The binding site on TrbH, a conjugal transfer protein from Desulfovibrionales, poses a problem of mixed chemistry. Its strands and loops set leucines and aromatic rings among arginines and acidic side chains. A binder has to cover the greasy groups without stripping water from charges it cannot pair.

Target sequence: MRRIAFVFLLLCLAACARRMPSGPSWCAAEPPAGTAAIAEDAVALLAATYPPGHTSIHLEPAQAGQDENAFAAALESGLRAKGFRIATAPGKALTLAYTLDALEENVWYLRLRLSDGKTFARTYSSGGEPEAGRSLGVRP

Starting nanobody (VHH): QVQLVESGGGLVQVGGSLRLSCVVSGSIDDNAWIGWYRQAPGKRREMVADILDDGIINYAGSVKGRFTISRDNAKKTSYLQMNNVKPEDTGVYYCRLIDFGPYWGQGTQVTVSS

Every structure here is a computed model, and every effect on binding is predicted from those models rather than measured. Numbering is sequential along each chain, not by an antibody scheme. Each round mutates the current lead, the best binder so far.

## Round 1: D53S and F100Y

The binder's Asp53, in CDR2, forms salt bridges with target Arg111 and Arg139. Its Phe100, in CDR3, lies against target Ser22, Gly23 and Arg113. Should we expect D53S with F100Y to boost binding?

Prediction: No, expect a steep decline. No reliable pose emerges. Losing the acid is a plausible cause, but the two mutations cannot be separated here.

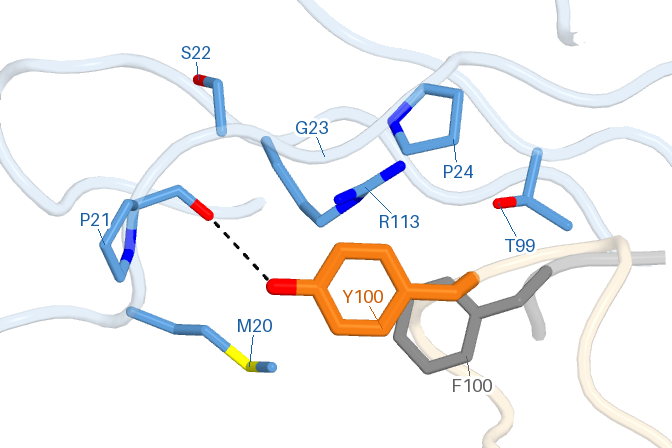
F100Y, with the old side chain gray, the new one orange, and target residues, including Ser22, Gly23 and Arg113, blue. Throughout, dashed lines are the polar contacts of just the one model drawn; a bond that most other predictions lack is treated as absent in the text.

## Round 2: L52V and D99Y

The binder's Leu52 rests on target Leu136, and its Asp99 pairs with target Arg111. Does L52V with D99Y at least match the current lead?

Prediction: No, it falls far short. The binder cannot be placed with confidence. Reduced hydrophobic reach, a lost salt bridge or both could be responsible.

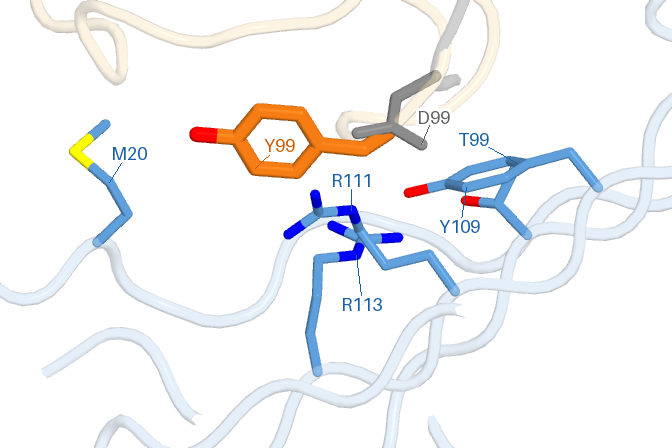
D99Y near target Thr99, Tyr109 and Arg111.

## Round 3: D50T

Asp50 in CDR2 makes a salt bridge with target Arg134. Is D50T worth synthesizing for tighter binding?

Prediction: No, it probably binds much worse. The pose becomes uncertain. Neutral threonine cannot balance an arginine, so this charge pair is likely an anchor.

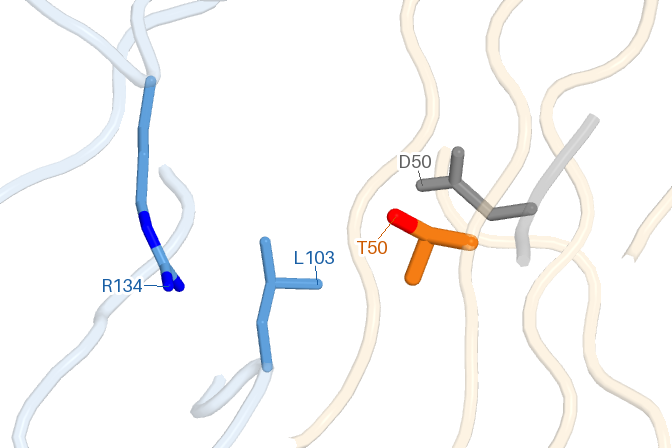
D50T near target Leu103 and Arg134.

## Round 4: N31L and L52F

Asn31 in CDR1 has no lasting contact, while Leu52 in CDR2 touches target Leu136. Is N31L with L52F favourable or unfavourable?

Prediction: Favourable, and this becomes the current lead. The pose shifts, with the binder's Phe52 against target Tyr109 and Arg134. Target Arg111 trades its contact with binder Trp33 for packing with Ala32 and a salt bridge to Asp30, also in CDR1. A flat ring may suit tyrosine and arginine neighbours, though the new Leu31, still without a steady partner, could contribute indirectly.

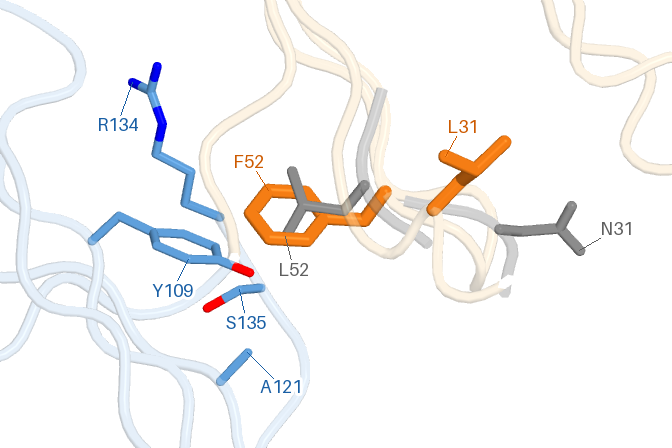
L52F and N31L, with the old binder laid onto the new pose and target Tyr109 and Arg134 drawn.

## Round 5: D53E and D54G

In CDR2, Asp53 now pairs with target Arg139, and Asp54 leans on target Leu136. Should D53E with D54G strengthen binding?

Prediction: No, expect a decline. The binder moves. Its Glu53 makes a backbone hydrogen bond with target Leu136 but no salt bridge, and its Gly54 loses contact. Binder Asp30 also parts from target Arg111. Keeping the charge at position 53 is apparently not enough in this pair.

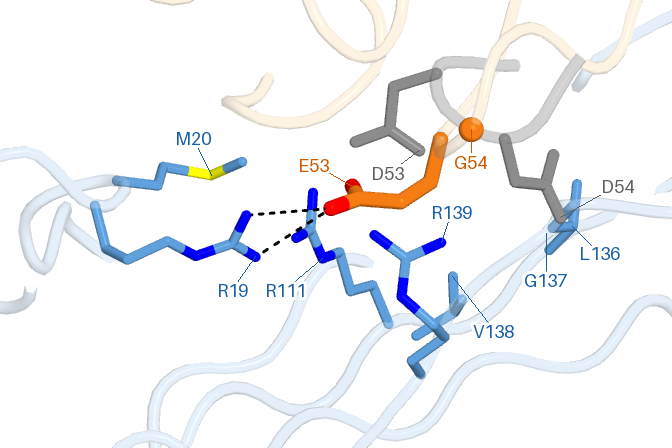
D53E and D54G near target Leu136, Gly137, Val138 and Arg139.

## Round 6: D53H and D54V

The same two aspartates, touching target Arg139 and Leu136, become histidine and valine. Is D53H with D54V at least as good as the current lead?

Prediction: No, it misses by a wide margin. In a shifted pose, binder His53 only grazes target Gly137, and Val54 finds no steady partner. Lost salt bridges to target Arg139 and Arg111 may explain the drop.

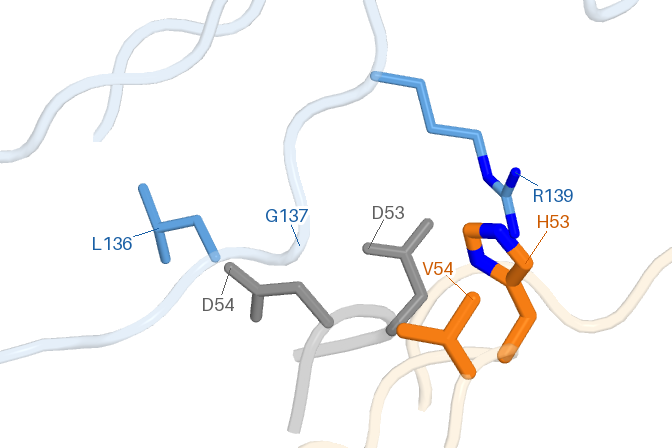
D53H and D54V near target Leu136, Gly137 and Arg139.

## Round 7: I28V

Ile28 in CDR1 makes no consistent contact with the target. Is I28V worth making?

Prediction: No, it probably binds worse. The valine has no steady contact either. Elsewhere, binder Asp29 gains a salt bridge to target Arg113, while binder Ala32 leaves target Arg111. The loop may settle differently, but the contacts give no clear explanation.

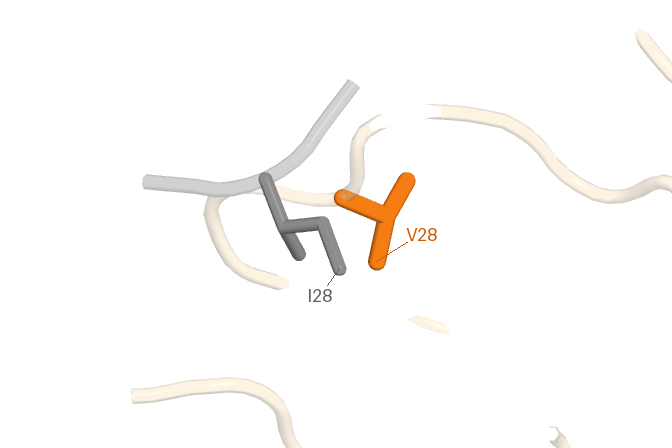
I28V, with no target residue close enough to draw.

## Round 8: D99A and P102S

The binder's Asp99 hydrogen-bonds to target Thr99 and Tyr109 and pairs with Arg111. Its Pro102 sits against target Trp26. Does D99A with P102S help or hurt?

Prediction: It hurts. Binder Ala99 offers only a backbone hydrogen bond to target Thr99, and binder Ser102 bonds to target Asp101 instead of covering Trp26. That polar contact may be a poor trade for proline on an aromatic ring, but either mutation could be responsible.

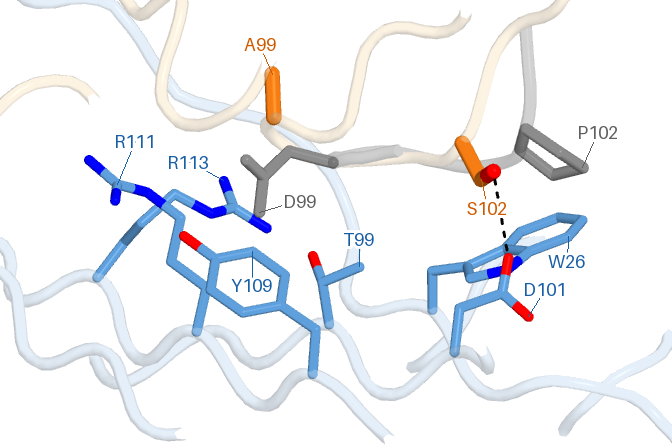
D99A and P102S near target Trp26, Thr99, Asp101 and Arg111.

## Round 9: F52W and F100R

Binder Phe52 meets target Tyr109 and Arg134, and binder Phe100 covers target Ser22, Gly23 and Arg113. Can we expect a boost from F52W with F100R?

Prediction: No, expect a large loss. No dependable pose is found. Tryptophan may be too bulky, or the new arginine may be repelled by target Arg113.

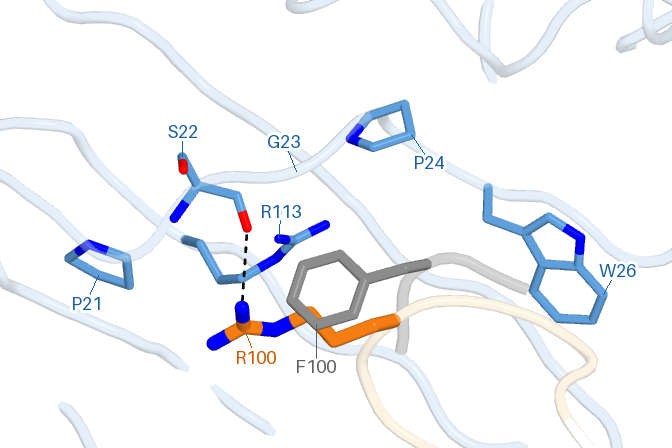
F100R near target Ser22, Gly23 and Arg113.

## Round 10: F100L

This time only binder Phe100, on target Ser22, Gly23 and Arg113, changes. Does F100L keep pace with the current lead?

Prediction: No, it falls far behind. Leucine merely brushes target Arg113, and binder Phe52 loses target Tyr109. Hydrophobicity alone seems insufficient, and this loop probably needs a broad, flat ring against it.

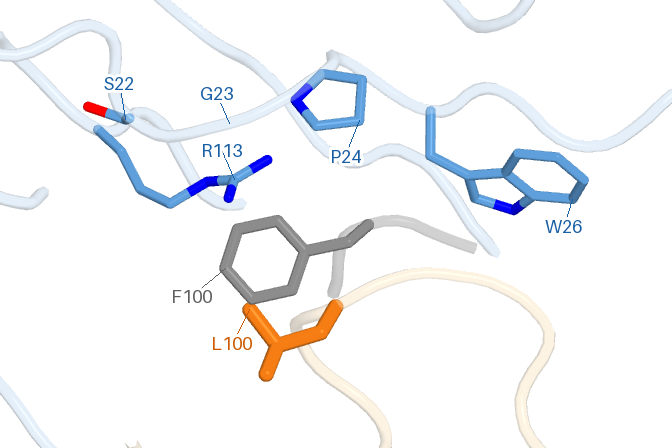
F100L near target Ser22, Gly23, Pro24 and Arg113.

## Round 11: G101R

Gly101 in CDR3 scarcely reaches target Trp26. Is G101R worth synthesizing?

Prediction: Yes, it likely binds better, and it becomes the current lead. Binder Arg101 lies against target Trp26, plausibly helped by the attraction between a cation and an aromatic ring. Its neighbour Phe100 gains packing with target Gln63 and a backbone hydrogen bond to target Thr99, while binder Asp99 gives up its hydrogen bonds to target Thr99 and Tyr109.

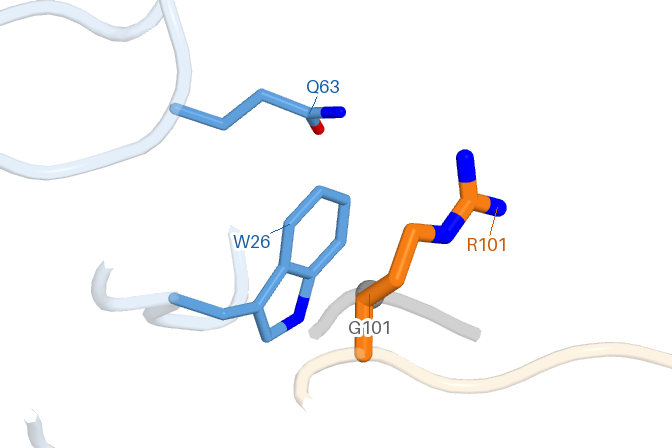
G101R near target Trp26 and Gln63.

## Round 12: D99N and R101N

Binder Asp99 now only skims target Ser22, Thr99 and Arg111, while binder Arg101 covers target Trp26. Is D99N with R101N favourable or unfavourable?

Prediction: Strongly unfavourable. Binder Asn99 makes a backbone hydrogen bond to target Thr99, but Asn101 hardly reaches target Trp26. Losing the long cation is a likely cause, though it is not isolated.

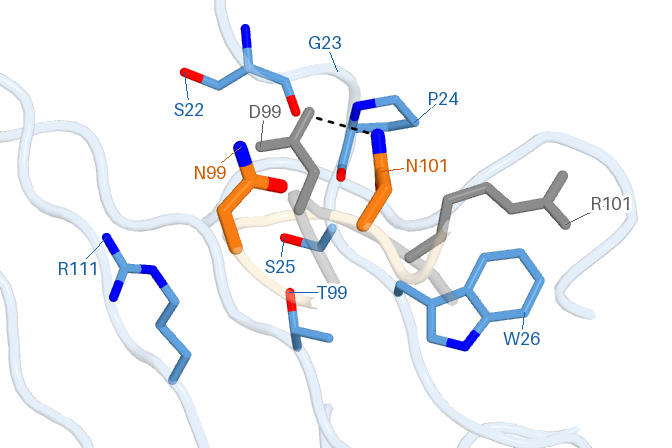
R101N and D99N near target Trp26, Thr99 and Arg111.

## Round 13: W33Y and D99A

Trp33 in CDR1 contacts target Leu103 and Tyr109, and binder Asp99 remains loosely engaged. Should W33Y with D99A boost binding?

Prediction: Yes, a boost is likely, and both mutations join the current lead. Binder Tyr33 keeps only target Leu103, and Ala99 makes faint contact. Binder Asp53 gains a salt bridge to target Arg111. Removing a poorly paired acid may lower the cost of shedding water.

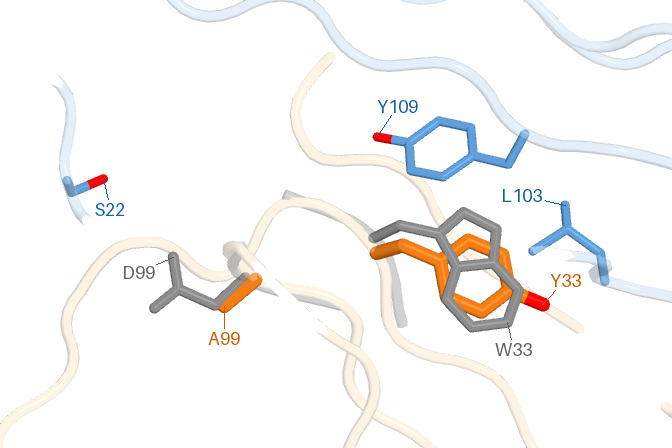
W33Y and D99A near target Ser22, Leu103 and Tyr109.

## Round 14: F100Y

Binder Phe100 now rests on target Gly23, Pro24 and Gln63, with a backbone hydrogen bond to Thr99. Is F100Y at least as good?

Prediction: Yes, it roughly matches the current lead, which stays. Tyrosine keeps the same contacts, so the ring seems to be what counts. This points to D53S as the trouble in round 1, although that background was different.

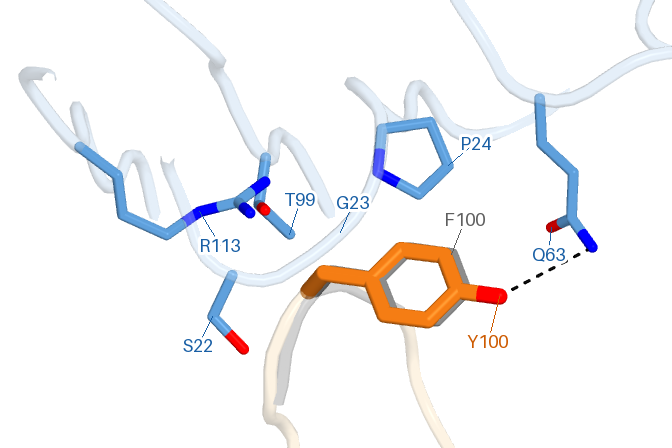
F100Y near target Gly23, Pro24, Gln63 and Thr99.

## Round 15: R96Y and A99R

Arg96 in CDR3 pairs with target Asp101 and hydrogen-bonds to the backbone of target Ala102. Binder Ala99 lightly touches target Thr99 and Arg111. Is R96Y with A99R worth making?

Prediction: No, it probably binds worse. Binder Tyr96 replaces the salt bridge with a hydrogen bond, and Arg99 gains no firm contact. The lost charge pair, or added positive charge near target Arg111, could account for this.

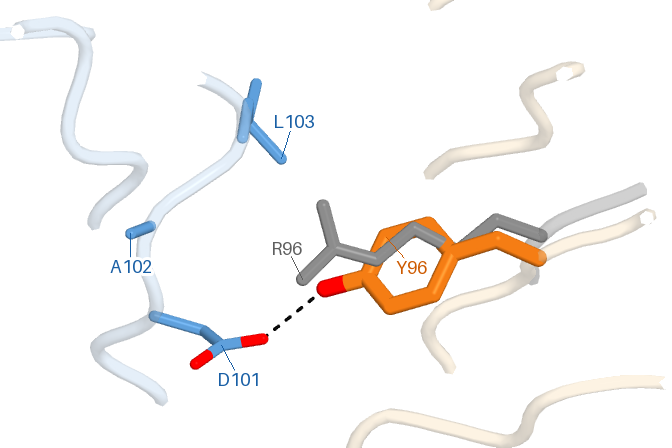
R96Y near target Asp101, Ala102 and Leu103.

## Round 16: I56E and R101K

Ile56 in CDR2 touches target Leu136, and binder Arg101 lies on target Trp26. Is I56E with R101K favourable or unfavourable?

Prediction: Neither; it looks neutral, and the current lead stays. Lysine still covers target Trp26, suggesting that either long cation serves. The glutamate only skirts the target loop from Gly133 to Leu136, so the isoleucine's packing may matter little.

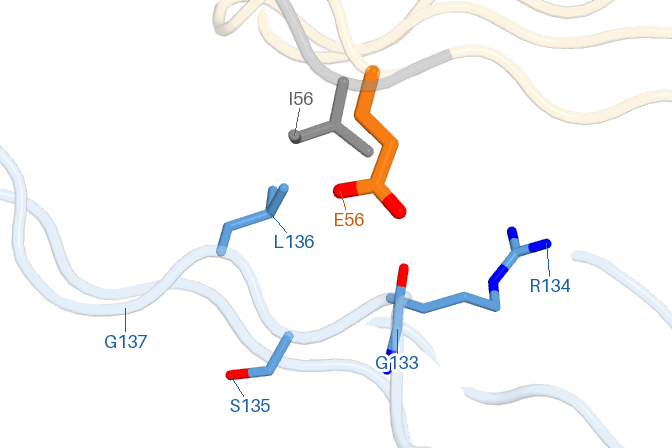
I56E beside target Gly133 through Gly137.

## Round 17: Y33W

Binder Tyr33 sits on target Leu103. Should restoring tryptophan with Y33W improve binding?

Prediction: No, expect little change, and the tyrosine stays. Either ring reaches target Leu103, which suggests that D99A supplied the gain in round 13.

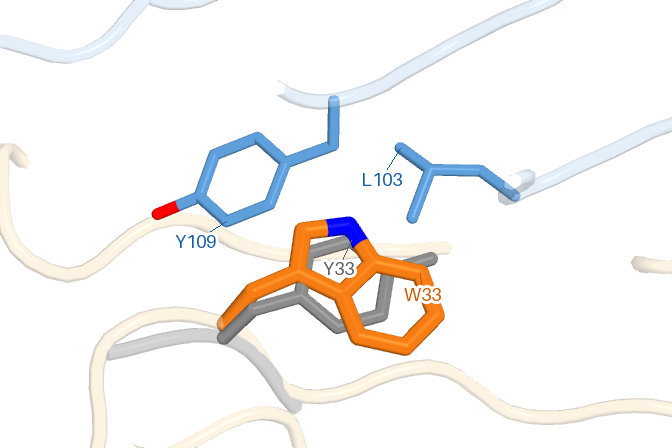
Y33W near target Leu103 and Tyr109.

## The resulting design

The best design comes from round 13 and carries N31L, W33Y, L52F, D99A and G101R. It is predicted to bind far better than the start, with a confidently modelled interface.

Final sequence: QVQLVESGGGLVQVGGSLRLSCVVSGSIDDLAYIGWYRQAPGKRREMVADIFDDGIINYAGSVKGRFTISRDNAKKTSYLQMNNVKPEDTGVYYCRLIAFRPYWGQGTQVTVSS

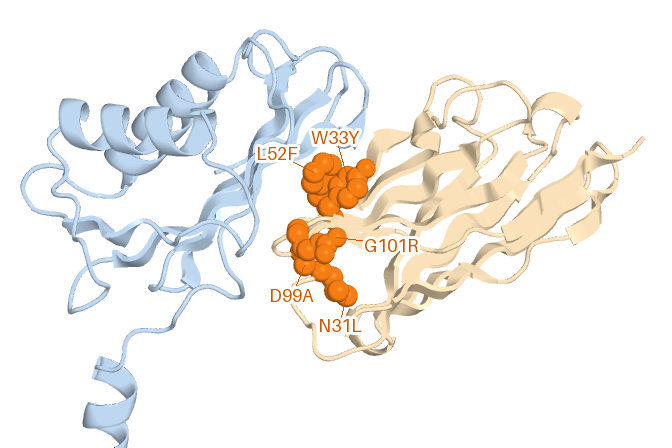
The final complex, with the target pale blue, the binder pale orange and side chains that differ from the start as orange spheres.

## What this target wants

The predictions favour paired charges around aromatic packing. Binder Asp50 meets target Arg134, binder Asp30 and Asp53 meet target Arg111, and binder Arg96 meets target Asp101. Phenylalanine at binder position 52 covers target Leu103, Tyr109 and Leu136, with either tyrosine or tryptophan at binder position 33.

In CDR3, they favour phenylalanine or tyrosine at 100 against target Gly23 and Pro24, then a long cation at 101 and proline at 102 against target Trp26. Alanine suits position 99 once the acid there has lost its partners.

They argue against removing the paired CDR2 acids, replacing the ring at 100, or shortening binder Ile28, even though it makes no steady contact with the target.